# Side-chain substitutions in a nanobody against an HxlR-type protein

A surface that sets glutamate carboxylates beside small nonpolar patches poses two problems for a binder: charged groups are costly to strip of water, and nonpolar ones need a close fit. The target here, an HTH hxlR-type domain-containing protein from Actinomycetota, presented such a site, largely on helices and an adjoining loop. The binder was a 126-residue nanobody. All structures were modeled, so every effect on binding is a prediction rather than a measurement.

Target sequence: MRSATGDEPSQAILAAIDLLGQRWMLRVIWELEPGPLGFLDIRRRMGNCSSSMLSDRLQQLQSAALIRKNGQRGAYELTTEGALLAESLQPLWDWSENRTSSGDGNGRIPWRPDR

Starting nanobody: EVQLVESGGGVVQPGGSLRLSCAASGFDVSRRVLYWYRQAAGIERELIASITADGTINYVDSVKGRFTISRDNSENTMYLQMNSLRAEDTGLYYCARTPAGVTVESLSVDDGFYYWGQGTLVTVSS

Folding the sequences together gives this model.
Amino acid sequence: MRSATGDEPSQAILAAIDLLGQRWMLRVIWELEPGPLGFLDIRRRMGNCSSSMLSDRLQQLQSAALIRKNGQRGAYELTTEGALLAESLQPLWDWSENRTSSGDGNGRIPWRPDR
Amino acid sequence: EVQLVESGGGVVQPGGSLRLSCAASGFDVSRRVLYWYRQAAGIERELIASITADGTINYVDSVKGRFTISRDNSENTMYLQMNSLRAEDTGLYYCARTPAGVTVESLSVDDGFYYWGQGTLVTVSS
């Protein structure tokens, strides 16, 4: 039973899921929302994650035209498309914050942190 | 949802002072660039001041030394302290936000990239 009205994700939706569902992708976008950051600054903010993994994530985001490397010193920043994506994610962050405002209030929503 | 609400406008004599507030909700003021614009009758909105996420502040020449932008992250609010007000400062004052990576110099104020408040009226008259 397949519906042409959208019972299944479009190719665009699947591509977004495949890209953004990778570990650290949403975190990189989140860290760049305030403004440009150099590689080491991003890595530090992400708890000194693996350099090879961060480099891979940044390369994928560049290939998707969601970030660019800005001029001197190689700072990364969101493109116009990356900024629009970040704005599309804002309701997700609001929802996440609102869950903790109803709970114990000691920080992040109690997800299963390790699987 | 993103909302910006200006307040603090009013009627003041030349040389007087006003302090405007821009209360934000639906985002963290410390994570975006915020702007003050103003609009006099018959003129397009003009940028007057900005504050970046890291706290870098810029003013247009016509307000330098008289206006001070600031931000209180715990109240999620931006302010504009306006001193030495002149008749030409009369107008509707707006706070605004754009997506990161979008420079206001390349945008018309009518573009769909701005998030605007409703405005607060400042009247400088004797």
């Amino acid at each position: 039973m397949r519906s042409a009205t959208g019972d299944e994700p479009s190719q665009a939706i699947l591509a977004a899921i495949d890209l953004l569902g990778q570990r650290w992708m949403l975190r990189v976008i989140w860290e760049l929302e305030p403004g440009p950051l150099g590689f080491l600054d991003i890595r530090r903010r992400m708890g000194n994650c693996s350099s090879s993994m961060l480099s891979d994530r940044l390369q994928q985001l560049q290939s998707a035209a969601l970030i660019r490397k800005n001029g001197q010193r190689g700072a990364y920043e969101l493109t116009t498309e990356g900024a629009l994506l970040a704005e599309s994610l804002q309701p997700l962050w609001d929802w996440s914050e609102n869950r903790t405002s109803s709970g114990d209030g000691n920080g992040r929503i109690p997800w299963r942190p390790d699987r | 949802e993103v909302q910006l609400v200006e307040s603090g406008g009013g009627v003041v004599q030349p040389g007087g002072s006003l302090r405007l507030s821009c209360a934000a909700s639906g985002f963290d003021v410390s994570r975006r660039v915020l702007y003050w614009y103003r609009q006099a009758a018959g003129i397009e909105r003009e940028l007057i001041a900005s504050i970046t996420a890291d706290g870098t502040i810029n003013y247009v020449d016509s307000v330098k030394g008289r206006f001070t932008i600031s931000r209180d992250n715990s109240e999620n609010t931006m302010y504009l302290q306006m001193n030495s007000l002149r008749a030409e400062d009369t107008g509707l004052y707006y706070c605004a936000r754009t997506p990161a990576g979008v420079t206001v110099e390349s945008l018309s104020v009518d573009d769909g990239f701005y998030y605007w408040g409703q405005g607060t009226l400042v009247t400088v008259s004797s």

Numbering is sequential along each chain, with no antibody scheme, and residues belong to the binder unless marked as the target's. Each variant was compared with the working design, the best up to that point.

## 1. Arg32 to Gly and Pro99 to Leu

This pair weakened predicted affinity and was discarded. Arg32, in CDR1, had formed salt bridges with target Glu33 and Glu87, while Pro99, in CDR3, had grazed target Ala83 and Glu87. The variant could not be placed reliably on the target. Lost charge pairing was a plausible cause, although neither substitution was isolated here.

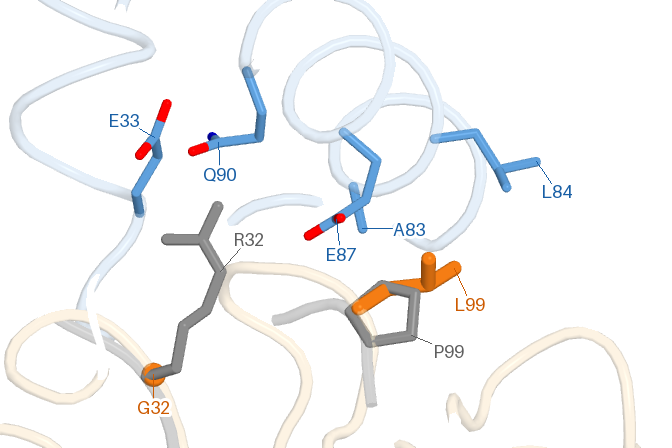
Arg32 to Gly and Pro99 to Leu near target Glu33, Ala83, Leu84 and Glu87, with old side chains gray, new ones orange and target residues blue. Each close-up shows one of several predicted models, with close polar atoms joined by dashes; the text counts only contacts that most of the models share.

## 2. Val33 to Asn

Introducing Asn at this CDR1 position raised predicted affinity, and the variant became the working design. Valine had made no persistent target contact, and asparagine only brushed target Pro34, so the contacts did not explain the gain.

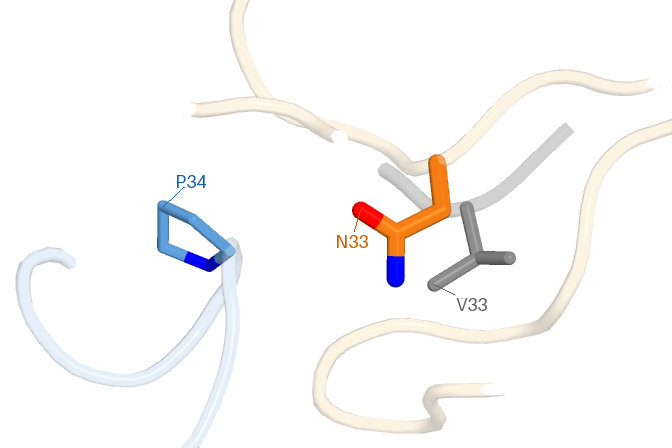
Val33 to Asn beside target Pro34.

## 3. Gly26 to Ser, Thr103 to Ser and Phe113 to Leu

The variant was classed as affinity-enhancing in the model, and all three substitutions were kept. Position 26 in CDR1 still grazed target Gln90 and Asp94. In CDR3, position 103 remained without stable contact, while Leu113 made marginal new contact with target Thr80 and Leu84. Pro99 settled against target Glu87, and Arg32 lost its packing against target Glu33. No single substitution could be credited.

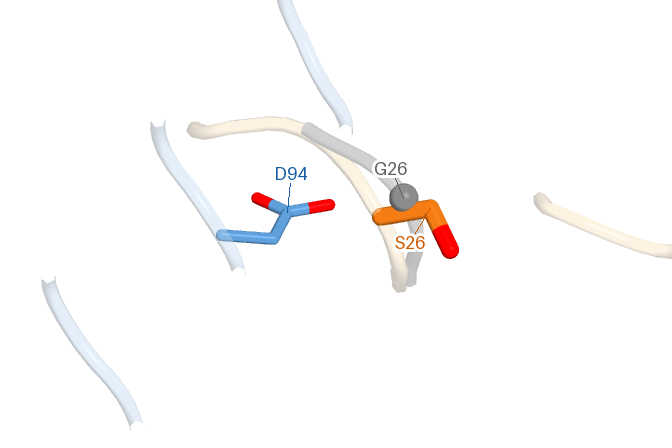
Gly26 to Ser beside target Asp94.

## 4. Ala53 to Leu

With Leu at this CDR2 position, predicted binding suffered severely, and alanine was retained. Ala53 had rested against target Pro34, whereas the variant had no dependable binding orientation. The space probably suited a methyl group but not a larger, branched side chain.

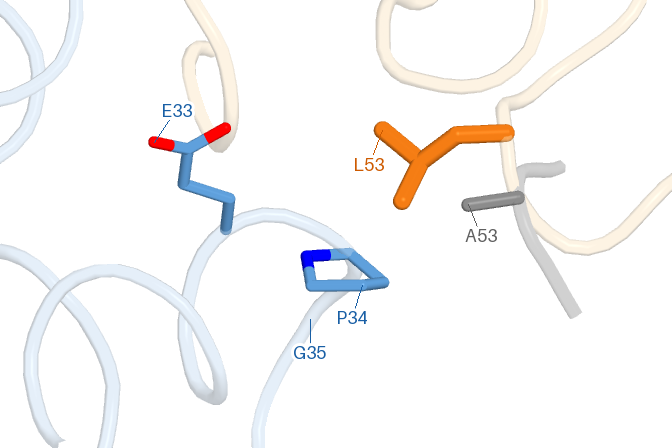
Ala53 to Leu near target Glu33, Pro34 and Gly35.

## 5. Pro99 to Leu

This substitution was a winner for predicted binding and was carried forward. Proline had packed only against target Glu87, while leucine also lay against target Ala83 and Leu84. In this background, covering more of the helix's nonpolar surface may have helped. The result also pointed to Arg32 to Gly as the liability in variant 1.

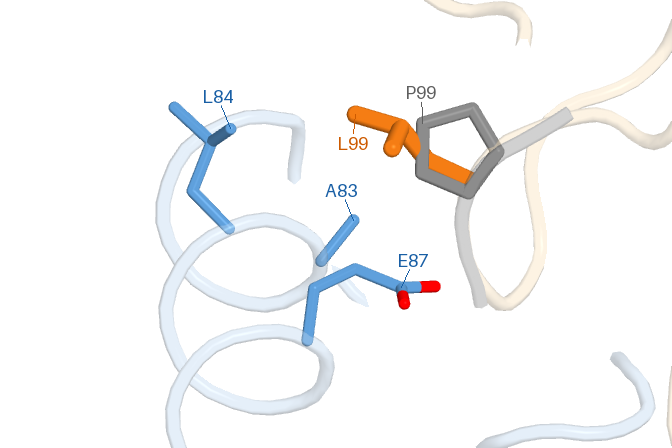
Pro99 to Leu with target Ala83, Leu84 and Glu87.

## 6. Ser26 to Gly

After this reversal, computed affinity was about the same, and Ser26 stayed. Both residues merely skimmed target Gln90 and Asp94, suggesting that the serine hydroxyl contributed little.

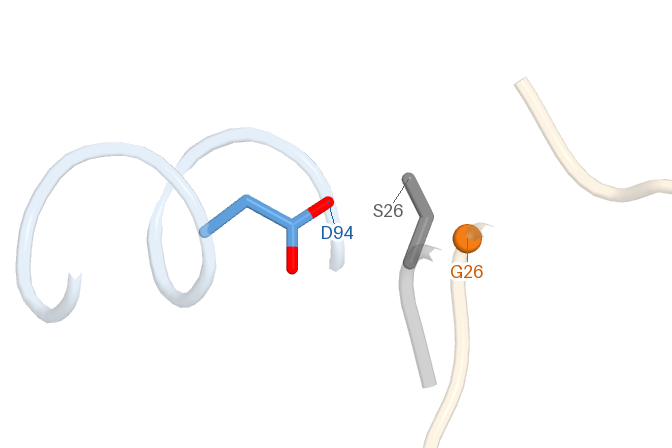
Ser26 to Gly beside target Asp94.

## 7. Ser26 to Gln and Asn33 to Ile

Together, these substitutions weakened predicted affinity and were dropped. Position 26 still lightly touched target Gln90 and Asp94, as position 33 did target Pro34. The contacts offered no explanation, although the loss was consistent with the advantage of Asn33 over a nonpolar residue in variant 2.

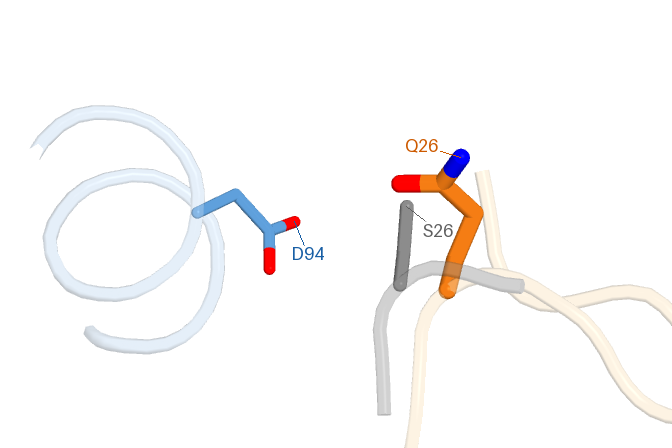
Ser26 to Gln beside target Asp94.

## 8. Arg32 to Gln

Introducing Gln here sharply lowered predicted affinity, so arginine remained. Arg32 had packed against target Glu33 and formed salt bridges with target Glu33 and Glu87. The shorter, neutral glutamine scarcely reached the first of these. A new hydrogen bond from Tyr115 to target Glu87 did not compensate, implying that position 32 needed charge and reach beyond simple polarity.

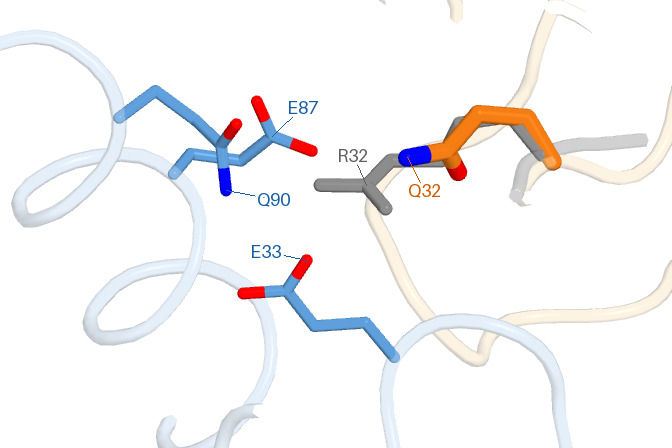
Arg32 to Gln with target Glu33, Glu87 and Gln90.

## 9. Thr98 to Gln, Gly101 to Ala and Leu113 to Tyr

This CDR3 variant was classed as affinity-reducing in the model and set aside. Position 98 lost a faint contact with target Glu87, while Ala101 preserved the main-chain hydrogen bond with target Glu33. Tyr113 packed more fully against target Thr80 than leucine had, and Tyr115 gained a hydrogen bond to target Glu87. These changes did not account for the decline.

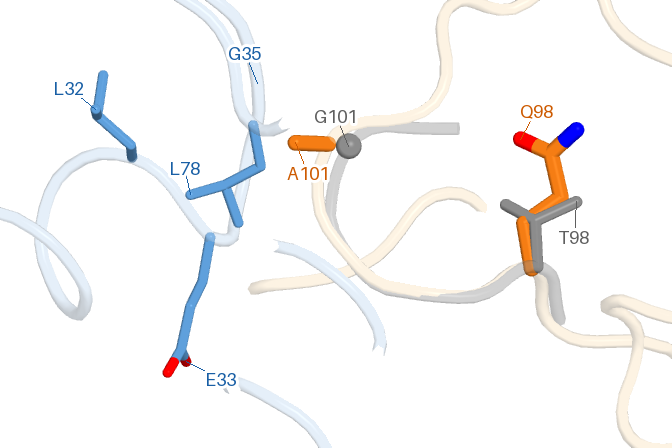
Gly101 to Ala and Thr98 to Gln, shown with target Leu32, Glu33, Gly35 and Leu78.

## 10. Leu99 to Asn

With Asn at position 99, predicted binding suffered, and leucine was kept. Asparagine still lay against target Glu87 but gave up target Ala83 and Leu84. Though similar to leucine in size, it probably made a poor partner for those nonpolar side chains.

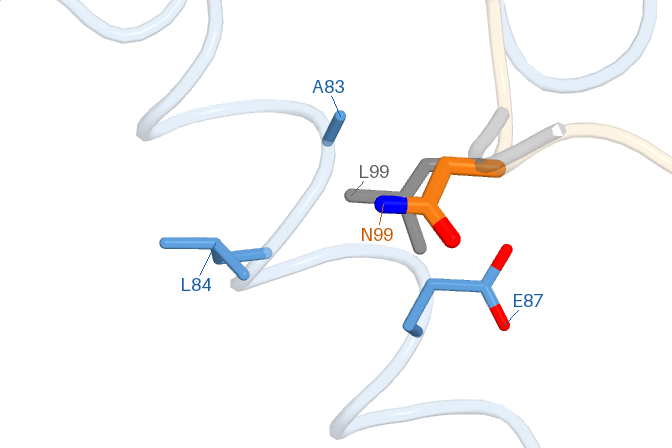
Leu99 to Asn with target Ala83, Leu84 and Glu87.

## 11. Phe27 to Leu, Leu99 to Phe and Gly101 to Ala

This combination lost to the working design on predicted binding. Position 27 in CDR1 traded a glancing contact with target Gln90 for packing against target Glu97. Phe99 retained target Leu84 and Glu87 but lost target Ala83, and Ala101 kept its backbone bond while reaching target Leu78. Gly101 to Ala had now appeared in two poorer variants, but never alone.

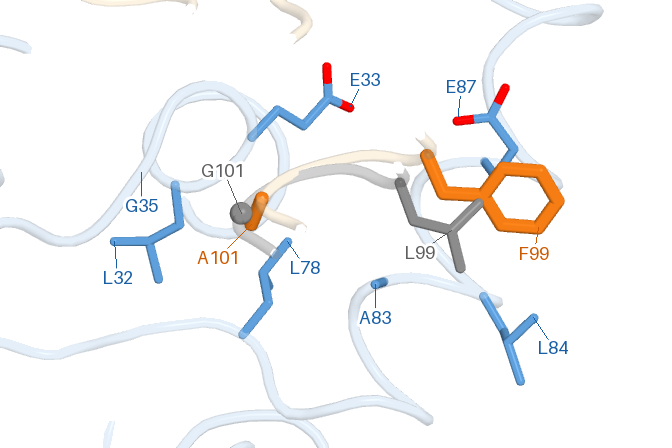
Leu99 to Phe and Gly101 to Ala with target Glu33, Leu78, Ala83, Leu84 and Glu87.

## 12. Val102 to Leu and Ser106 to Thr

After these CDR3 substitutions, predicted affinity was higher, and both were adopted. Leu102 packed against target Ala83, which valine had hardly reached, while position 106 made no lasting contact. Leu113 also settled onto target Thr80, and Tyr115 hydrogen-bonded to target Glu87. Leucine's added length was a plausible contributor, but was not tested separately.

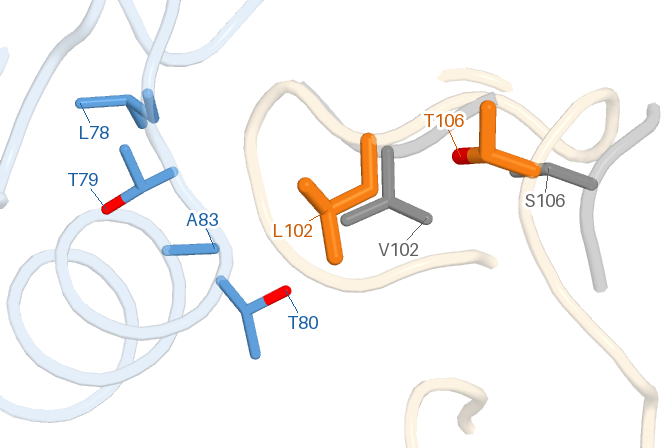
Val102 to Leu and Ser106 to Thr, shown with target Leu78, Thr79, Thr80 and Ala83.

## 13. Ala100 to Phe, Leu102 to Ser and Tyr115 to Arg

These substitutions greatly weakened predicted affinity and were rejected. Ala100 had packed against target Glu33 and made a backbone hydrogen bond to target Glu87, whereas Phe100 lay against target Ala83. Ser102 left that alanine and only grazed target Pro36. Arg115 lost tyrosine's packing and hydrogen bond with target Glu87, despite its complementary charge, and Leu113 loosened from target Thr80. The damage could not be apportioned.

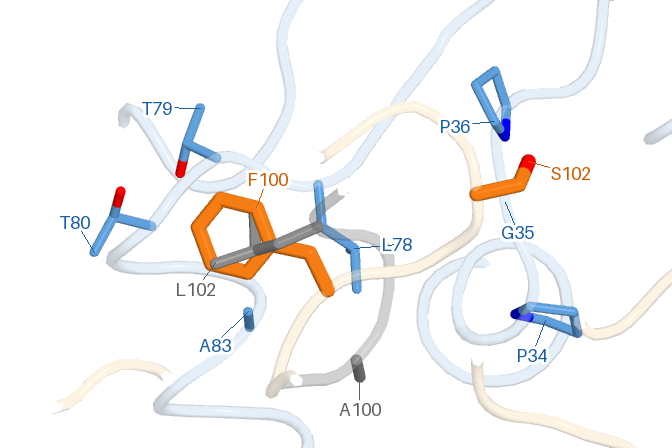
Ala100 to Phe and Leu102 to Ser with target Pro34, Pro36, Thr80 and Ala83.

## 14. Leu99 to Ile and Ala100 to Ser

Introducing this pair lowered predicted affinity steeply, and neither substitution was kept. Both positions retained their contacts, Ser100 added packing against target Ala83 and another hydrogen bond to target Glu87, and Leu102 reached target Thr80. The contacts thus left the loss unexplained. Burying a hydroxyl or branching close to the backbone may have carried a cost.

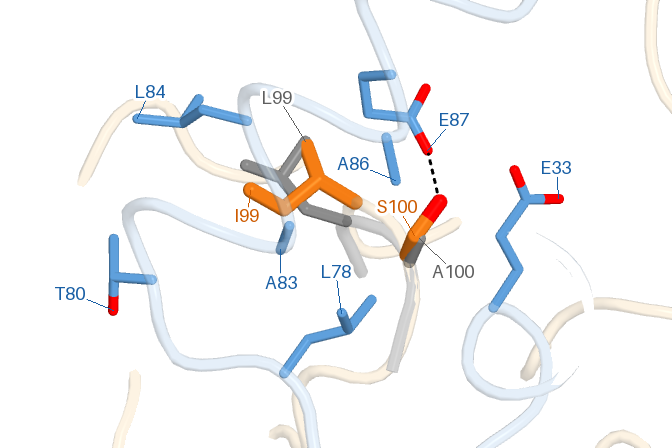
Leu99 to Ile and Ala100 to Ser with target Glu33, Ala83, Leu84 and Glu87.

## 15. Leu99 to Pro and Leu107 to Val

The variant was classed as affinity-enhancing in the model and became the working design. Pro99 only skimmed target Ala83 and Glu87, giving up leucine's packing, and neither residue at CDR3 position 107 engaged the target steadily. Arg32 and Leu113 lost packing, and Tyr115 lost its hydrogen bond. Contacts did not explain the gain. Since leucine had beaten proline in variant 5, Val107 or the altered loop context may have been responsible.

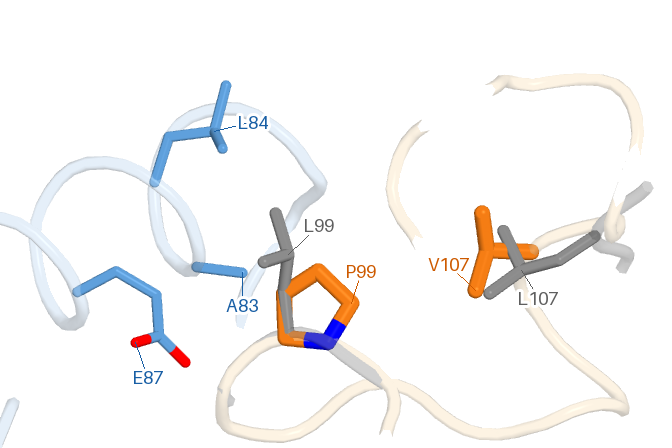
Leu99 to Pro and Leu107 to Val, shown with target Ala83, Leu84 and Glu87.

## 16. Ser26 to Gly, Asn33 to Val and Ser103 to Gly

With these three substitutions, predicted binding suffered, and the working design stood. Positions 26 and 33 kept their marginal contacts, and position 103 still had no stable one. Variants 2 and 6 made the loss of Asn33 a likelier cause than the loss of Ser26, though Gly103 could not be excluded.

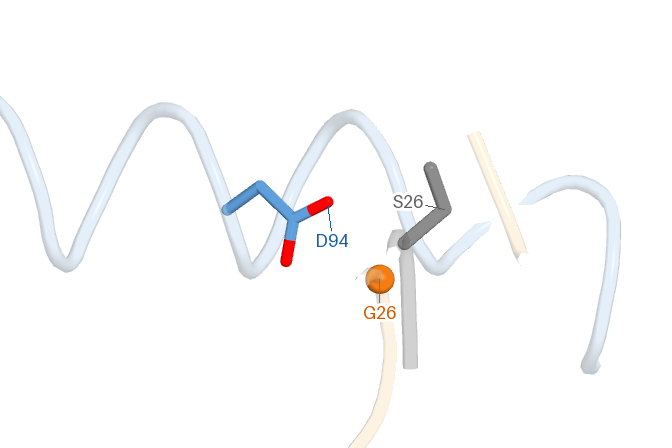
Ser26 to Gly beside target Asp94.

## 17. Asn33 to Val and Pro99 to Leu

This pair was a loser for predicted binding and was not adopted. Val33, like asparagine, brushed target Pro34. Leu99 again covered target Ala83, Leu84 and Glu87, and the other contacts lost in variant 15 returned, but Arg32 lost its salt bridge to target Glu87. That loss, or the removal of Asn33, may have outweighed the added packing.

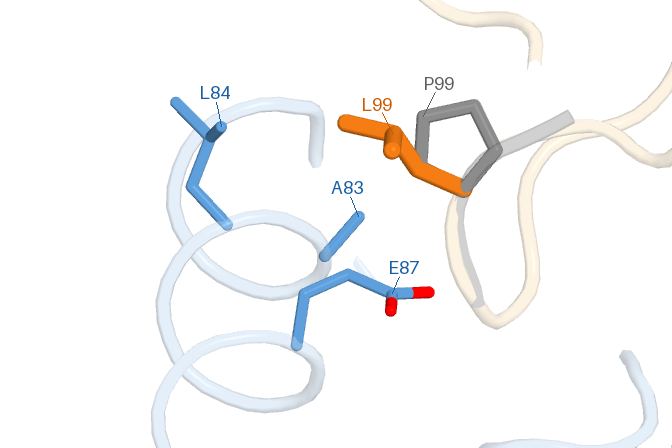
Pro99 to Leu with target Ala83, Leu84 and Glu87.

## 18. Ser26 to His, Arg31 to Ile and Tyr115 to Ser

After these substitutions, predicted affinity was far lower, and none was kept. No reliable complex was obtained. Arg31, in CDR1, had formed a salt bridge with target Glu33, hydrogen-bonded to the backbone of target Trp30, and packed against target Trp30 and Pro34. Tyr115 had rested on target Glu87, while Ser26 was peripheral. Isoleucine could not replace arginine's polar interactions, a likely but unisolated cause.

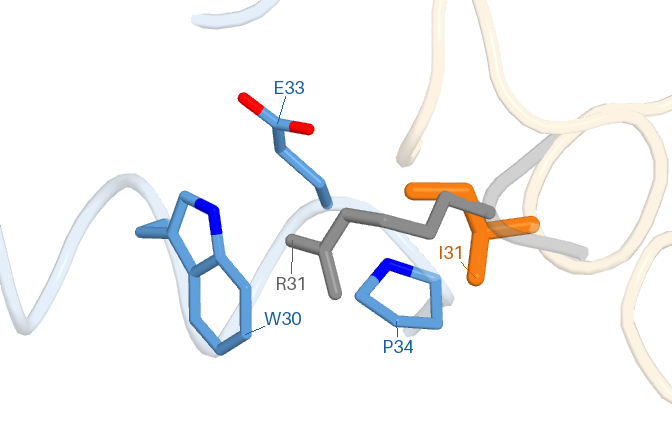
Arg31 to Ile with target Trp30, Glu33 and Pro34.

## The resulting design and the target's preferences

Variant 15 was the best overall, with predicted binding far better than that of the start. It carried Gly26 to Ser, Val33 to Asn, Val102 to Leu, Thr103 to Ser, Ser106 to Thr, Leu107 to Val and Phe113 to Leu, and its interface was modeled with confidence.

Final nanobody: EVQLVESGGGVVQPGGSLRLSCAASSFDVSRRNLYWYRQAAGIERELIASITADGTINYVDSVKGRFTISRDNSENTMYLQMNSLRAEDTGLYYCARTPAGLSVETVSVDDGLYYWGQGTLVTVSS

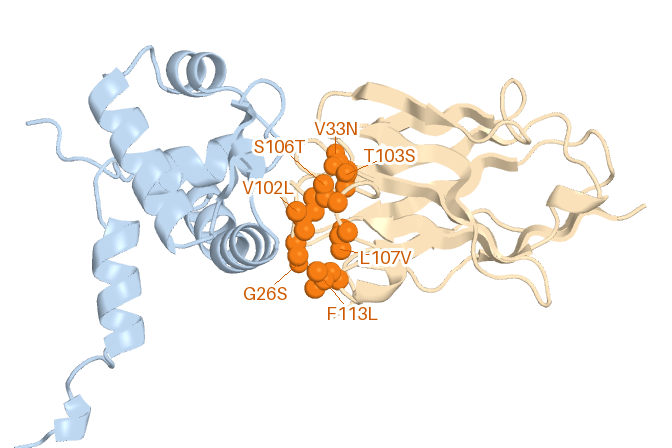
The whole final complex, with the target pale blue, the binder pale orange and side chains that differ from the start as orange spheres.

The predictions favored a binder organized around target Glu33 and Glu87, with long, positively charged side chains as partners: Arg31 for the first, Arg97 for the second and Arg32 for both. Ala100 and Gly101 added backbone hydrogen bonds to these glutamates. Packing came from a small Ala53 against target Pro34, a nonpolar Leu102 against target Ala83 and an aromatic Tyr115 against target Glu87. Asn was preferred at position 33 despite little contact, and position 99 accepted Leu or Pro depending on context.

The predictions argued against neutralizing Arg32, enlarging Ala53, or placing Asn at 99 or Val at 33. On the weaker evidence of combined substitutions, they also disfavored replacing Arg31, Ala100, Gly101 or Tyr115, even where the replacement added contacts.